# Tuning a minibinder against a T9SS sorting domain protein

The target was a T9SS type A sorting domain-containing protein from an Ignavibacteria bacterium: MIGTPDNFSLTQNYPNPFNPSTKISYSIPSEGKVSLSIFDMTGKEVKSLVNSVQTAGYYSVSFDGSSLASGVYYYRVTVTGQNNFVATRKMLLVK

The starting design was a 64-residue, three-helix minibinder: DDEFFIEDMSKDEIREDRPEVIRLIRYLIRRARNSGDSKRIAELKRQIKILKAELDRYDRILAQ

The predicted pose of the binder on its target:
């Protein structure tokens, strides 16, 4: 049985490296506005995966990189609410 | 810029990400060694260079 999370988290995407799809998982312990976005190595946002208010819980989001070039990308989650959280991780797309 | 993402990461996050960066570099080296396509090799080497620069930056930050 999985209850609500005790802590914020952003986990390493799986699979990594990926071709062309991967899953990104995070958890939030309290309601907040969640932004999950993909950025290239220059810091330019190339995709927004989540931009909404979410309740406490565990989340898994699929990402399809088929339209992107092979390379290093970053994904970042930002949660704004009663408590705030920011985390960033790398993923490697190899086509 | 590349520094944008490093400034968002805590030392704990950097320590956690560092072994993943090393693993990815090793993967890319293996792929480059096993490829017969010069354009593919050049692209893989560019990605290796990027990740090595990130690793060097991680090491500088962690030494502080």
């Amino acid at each position: 049985m999985i209850g609500t999370p005790d802590n914020f988290s952003l986990t390493q995407n799986y699979p990594n490296p990926f071709n062309p799809s991967t899953k990104i998982s995070y958890s939030i312990p309290s309601e907040g506005k969640v932004s999950l976005s993909i950025f290239d190595m220059t810091g330019k946002e190339v995709k927004s995966l989540v931009n909404s208010v979410q309740t406490a819980g565990y989340y898994s989001v699929s990402f399809d990189g088929s339209s992107l070039a092979s390379g290093v990308y970053y994904y970042r989650v930002t949660v704004t609410g009663q408590n705030n959280f920011v985390a960033t991780r790398k993923m490697l797309l190899v086509k | 810029d590349d520094e944008f993402f490093i400034e968002d990461m805590s030392k704990d996050e950097i320590r956690e990400d560092r072994p993943e960066v090393i693993r990815l570099i090793r993967y890319l080296i293996r792929r480059a060694r096993n490829s017969g396509d010069s354009k593919r090799i050049a692209e893989l080497k560019r990605q290796i260079k990027i990740l090595k620069a990130e690793l060097d930056r991680y090491d500088r930050i962690l030494a502080q």

The site combined exposed strands, carrying target Y74, L92 and the basic R76, R89 and K90, with loops bearing N16, P17, M41 and V94. All structures and binding effects here are model predictions, and experiments might show something different. Each variant was compared with the baseline, the best design up to that point.

## 1. D17F

Predicted binding was much weaker with D17F in helix 2. The aspartate had formed a salt bridge with target K90, and the variant could not be placed reliably. Phenylalanine probably left that lysine facing a bulky ring unable to balance its charge.

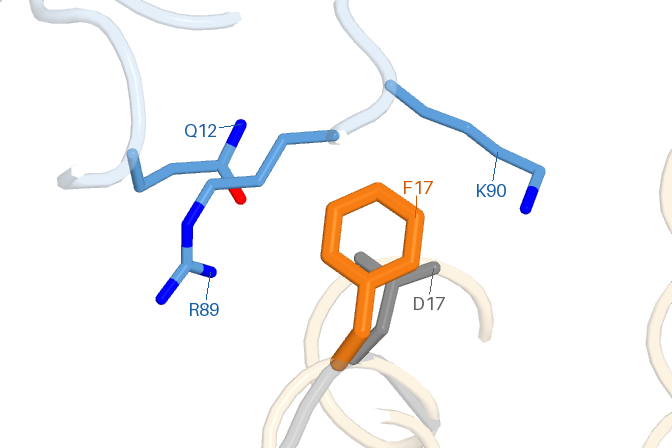
D17F laid onto the earlier pose, with the old side chain gray, the new one orange, and target Q12, R89 and K90 blue. Each close-up shows one of several predicted models, with close polar atoms joined by dashes; only those that persist from model to model count as bonds in the text.

## 2. R40Y

R40Y in helix 3 left predicted binding about the same and was not kept. Both side chains hydrogen-bonded to the backbone of target K95, suggesting that this contact did not need a positive charge.

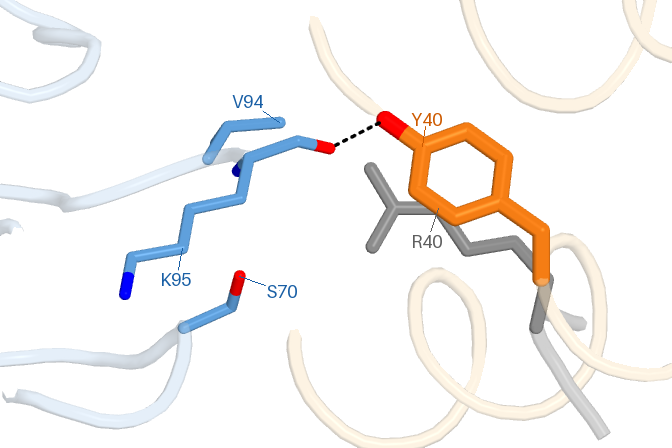
R40Y beside target S70, V94 and K95.

## 3. R40N and E54R

Together, R40N and E54R in helix 3 were computed to be highly unfavorable. Binder R40 had bonded to the target K95 backbone, while E54 had hydrogen-bonded to target Y74 and paired with K90. No dependable pose emerged. Arginine facing lysine suggests repulsion, though neither substitution was isolated.

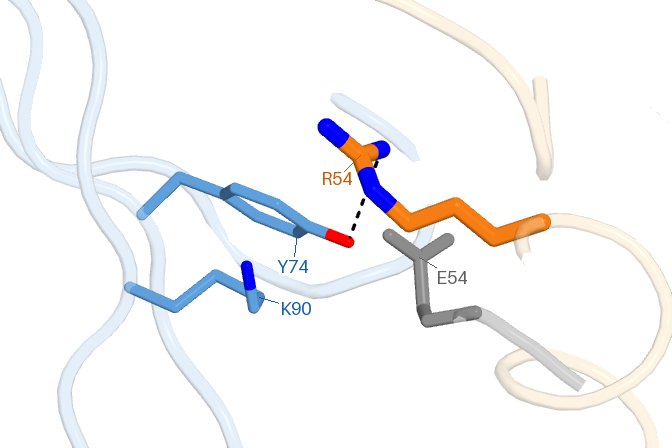
E54R with target Y74 and K90.

## 4. D2Y and E20Y

The variant carrying D2Y near the N-terminus and E20Y in helix 2 came out behind in the prediction. Binder Y2 grazed target M41, while Y20 kept the hydrogen bond to target N16 but leaned on K90 instead of Q12. The pose shifted, adding some packing but breaking, among other contacts, the salt bridge from binder E16 to target R89.

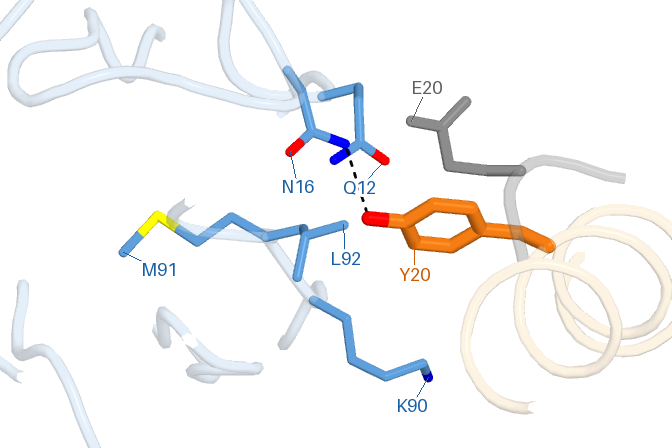
E20Y among target Q12, N16, K90, M91 and L92.

## 5. E13I and E20N

Combining E13I and E20N in helix 2 weakened predicted binding. Position 13 stayed peripheral. The shorter N20 hydrogen-bonded to target Q12 instead of N16, and binder R23 lost its bond to the N16 backbone, so a looser hold on that loop may be responsible.

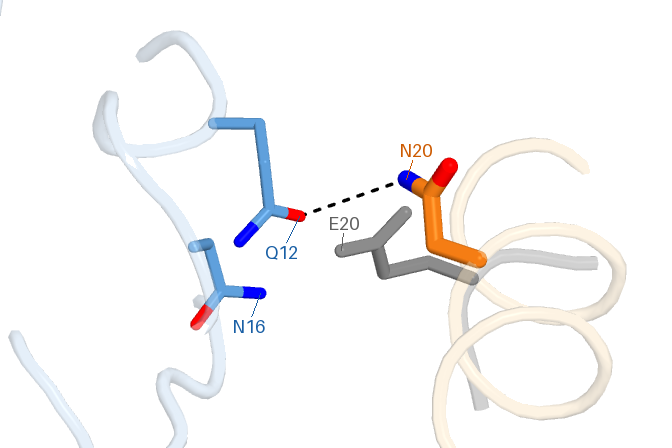
E20N next to target Q12 and N16.

## 6. Y27W

Predicted binding was stronger with Y27W in helix 2, and this variant became the baseline. Both rings rested against target P17 and V94. The larger tryptophan plausibly covered this nonpolar patch more fully.

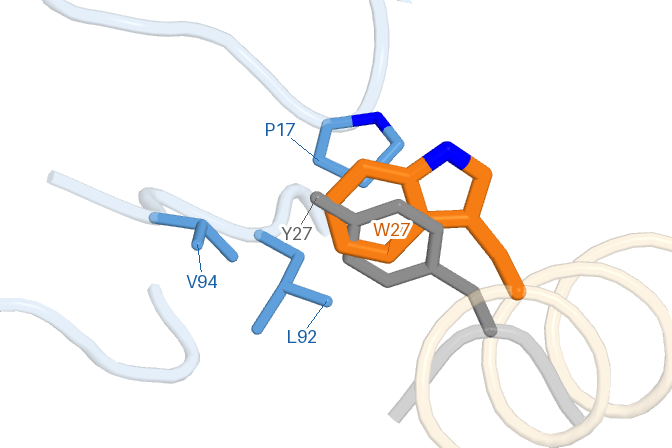
Y27W with target P17, L92 and V94.

## 7. E13R and L51P

E13R with L51P fell far behind in the prediction. Binder E13 had lain against target A87 and L51 against target V72, but the variant had no convincing placement. Proline may have disrupted helix 3, and arginine may have been repelled by target R89.

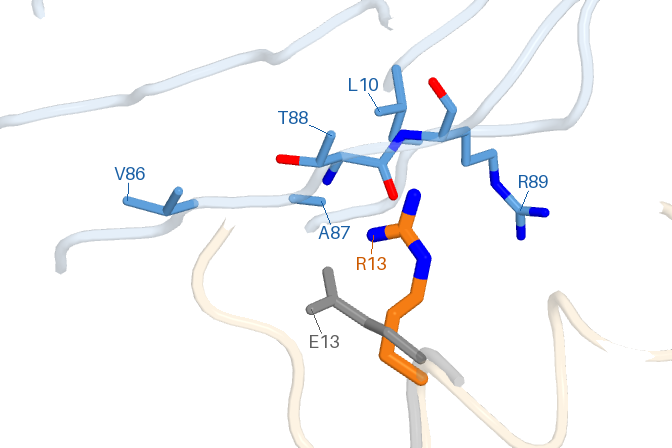
E13R laid onto the earlier pose, near target L10, V86, A87, T88 and R89.

## 8. D1S and E20R

Pairing D1S with E20R made predicted binding much weaker. The binder's terminal D1 had no lasting contact, whereas E20 had engaged target Q12 and N16. The variant's pose was uncertain, and the charge reversal at the interface seems the likelier cause.

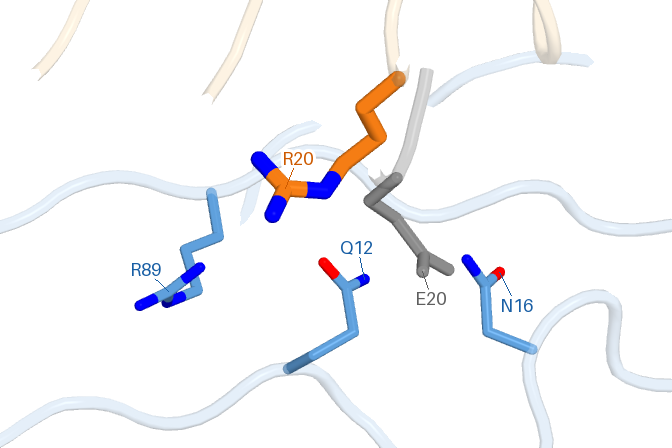
E20R alongside target Q12, N16 and R89.

## 9. V21I and L24F

The helix 2 pair V21I and L24F was computed to be strongly unfavorable. Binder V21 had brushed target K90, and L24 had nestled among target N16, P17 and L92. With both enlarged, no reliable pose was found, perhaps because there was too little room.

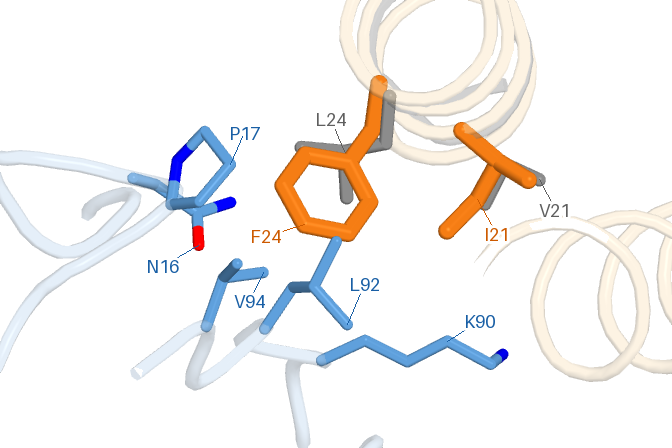
V21I and L24F laid onto the earlier pose, with target N16, P17, K90, L92 and V94.

## 10. D2Y and I50L

Predicted binding was far weaker with D2Y plus I50L. In helix 3, leucine sat against target M41 as isoleucine had. Binder Y2 joined it there, where D2 had made no stable contact, and Q47 settled against target G71. These contacts do not explain the loss.

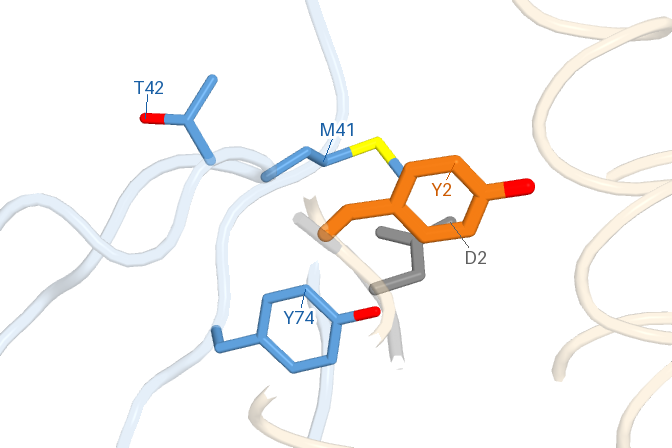
D2Y near target M41, T42 and Y74.

## 11. R40Y and E54D

R40Y with E54D came out ahead in the prediction, and both were carried forward. Binder Y40 preserved the bond to the target K95 backbone. D54 kept the salt bridge to target K90 but gave up packing against it and the hydrogen bond to Y74, while binder L51 left target V72.

R40Y alone had been neutral in the starting design, which points tentatively to the shorter acid, although the contacts offer no clear reason for a gain.

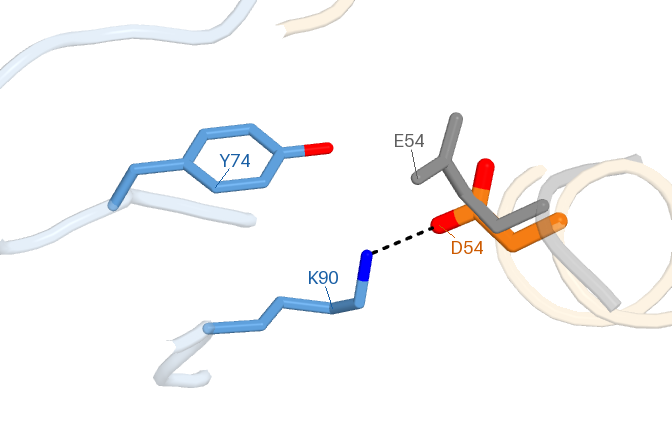
E54D beside target Y74 and K90.

## 12. D17F and V21T

With D17F and V21T, predicted binding became much weaker. Both original side chains had touched target K90, the aspartate through a salt bridge. No trustworthy pose remained, echoing D17F alone.

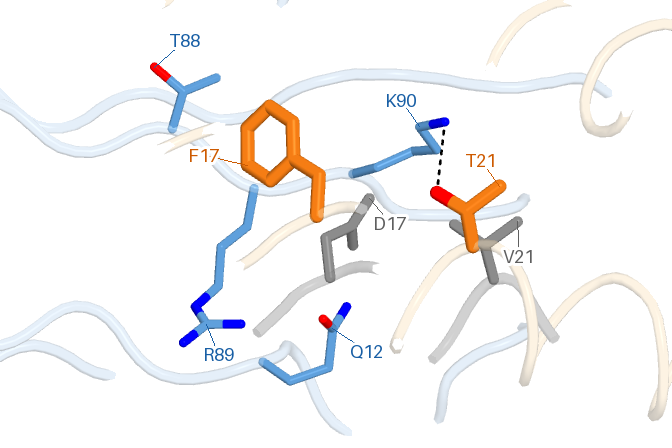
D17F and V21T with target Q12, T88, R89 and K90.

## 13. D8E and D17F

D8E in helix 1, combined with D17F, was computed to be very unfavorable. The aspartates had paired with target R76 and K90 respectively, and the variant could not be positioned with confidence. D17F probably sufficed for that, so little can be concluded about D8E.

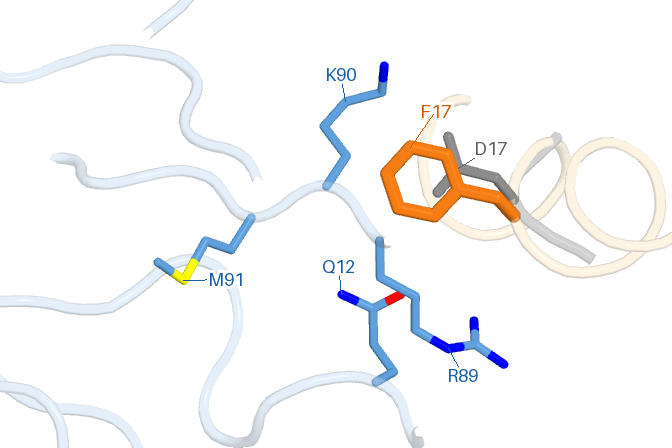
D17F laid onto the earlier pose, near target Q12, R89, K90 and M91.

## 14. Q47L

Q47L in helix 3 strengthened predicted binding and entered the baseline. Glutamine had only skimmed target S70, G71, V72 and L92, whereas leucine rested against G71. Glycine leaves its backbone exposed, a surface that a nonpolar side chain may cover without the cost of burying an amide.

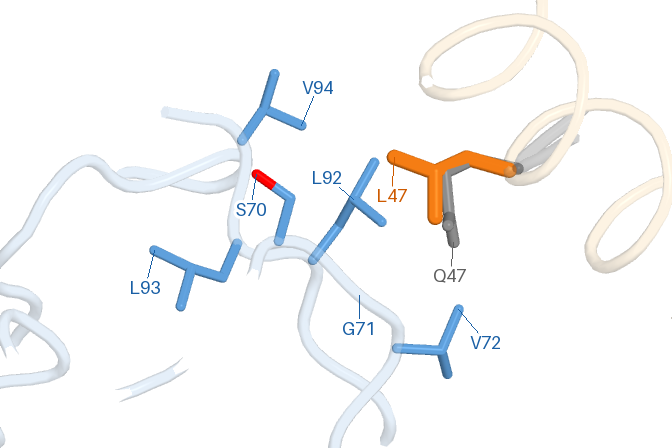
Q47L among target S70, G71, V72, L92, L93 and V94.

## 15. L28V

The prediction was essentially unchanged by L28V in helix 2, so leucine stayed. Packing against target L92 dwindled to a light touch with the smaller valine, suggesting that this contact contributed little.

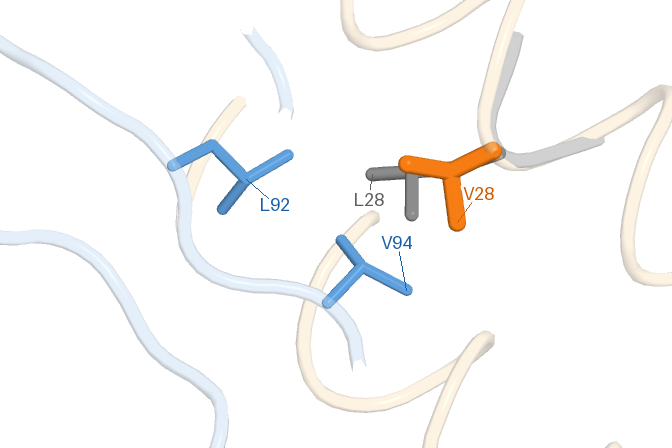
L28V with target L92 and V94.

## 16. D2T

D2T came out about level in the prediction and was not adopted. By now, binder D2 lay against target M41, hydrogen-bonded to Y74 and formed a salt bridge with K90. Threonine merely grazed M41, while binder F4 gained contact with target G43. Contacts from a potentially mobile terminus may be worth less than they appear.

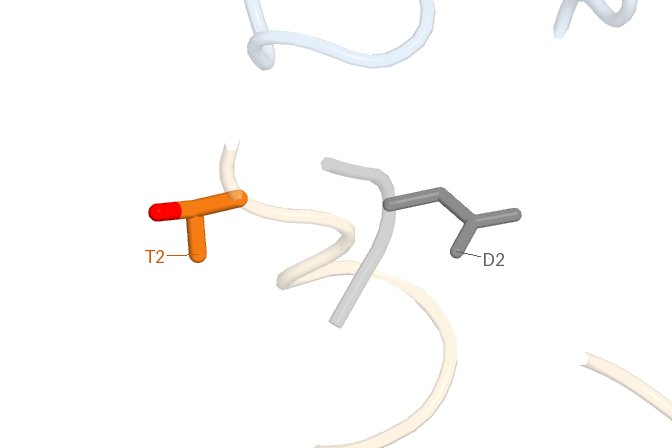
D2T with the old binder laid onto the new pose and no target residue close enough to draw.

## 17. E13Q

E13Q was computed to be roughly neutral, and the baseline stood. Glutamate had faintly touched target V86, A87 and T88, and glutamine made no persistent contact, so there was apparently little to lose.

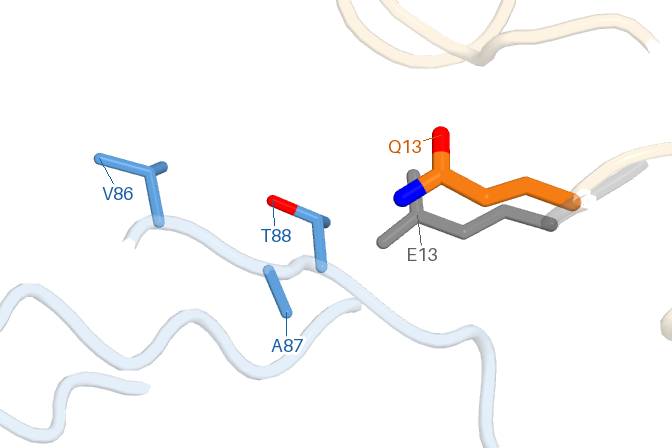
E13Q near target V86, A87 and T88.

## 18. R31E and E43L

Predicted binding held about steady with R31E in helix 2 and E43L in helix 3, and neither was kept. Position 31 lost its faint contact with target V94 and K95, while L43 met target S70 more closely than glutamate had. Binder Y40 traded its K95 hydrogen bond for packing against target V94, so gains and losses may have canceled.

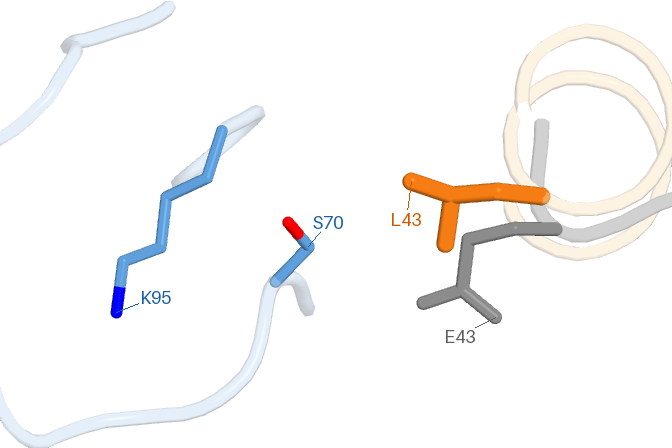
E43L beside target S70 and K95.

## 19. F5L and E13V

F5L in helix 1, together with E13V, was computed to be favorable, and both were kept. Phenylalanine had spanned target F39, G43, Y74 and R76, of which leucine retained only Y74. Valine replaced glutamate's glancing contacts with packing against target R89, possibly along its nonpolar stem. Neither substitution can be credited alone.

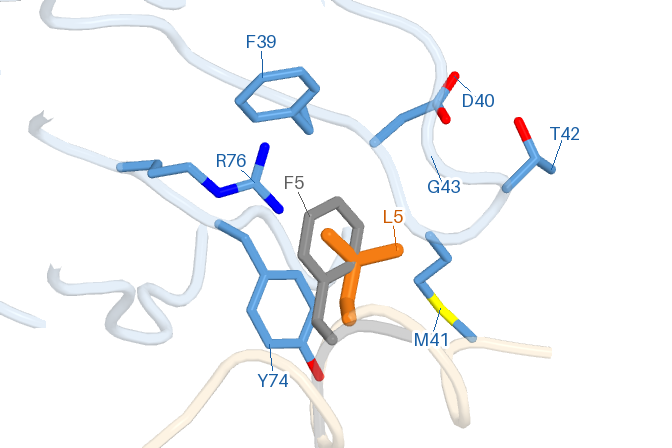
F5L among target F39, D40, M41, T42, G43, Y74 and R76.

## The final design and what the target favors

The best design carried F5L, E13V, Y27W, R40Y, Q47L and E54D: DDEFLIEDMSKDVIREDRPEVIRLIRWLIRRARNSGDSKYIAELKRLIKILKADLDRYDRILAQ

Its predicted binding was much stronger than the starting design's, with a confidently modelled interface.

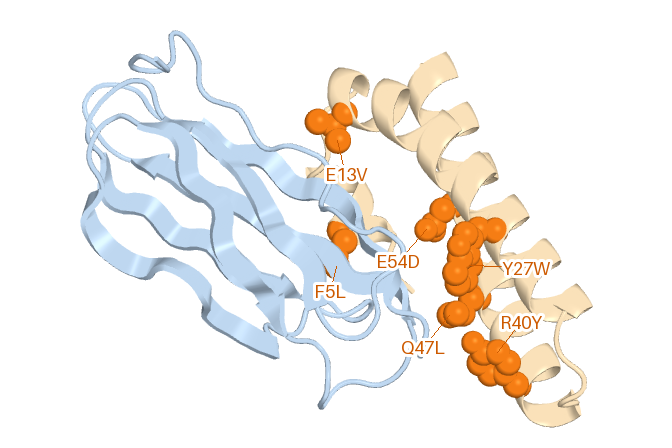
The final complex, with the target pale blue, the binder pale orange and side chains that differ from the start as orange spheres.

The predictions favor acids facing the target's basic strands: binder D17 and D54 around K90, with D8 at R76 and E16 at R89. Position 17 has the most direct evidence, although its final contact with K90 was packing rather than a salt bridge. They also favor glutamate at binder position 20 beside target Q12 and N16, though every replacement there came with a second substitution.

Around those charges, the predictions favor nonpolar cover: tryptophan at 27 over target P17 and V94, leucine at 47 against target G71, and leucine at 5 paired with valine at 13. Binder L24 and I50 remained against target L92 and M41, and either arginine or tyrosine at 40 could reach the target K95 backbone.

They argue against phenylalanine at binder position 17 and, less certainly because the substitutions came in pairs, arginine at 20 or 54, proline at 51, extra bulk at 21 and 24, and tyrosine at 2.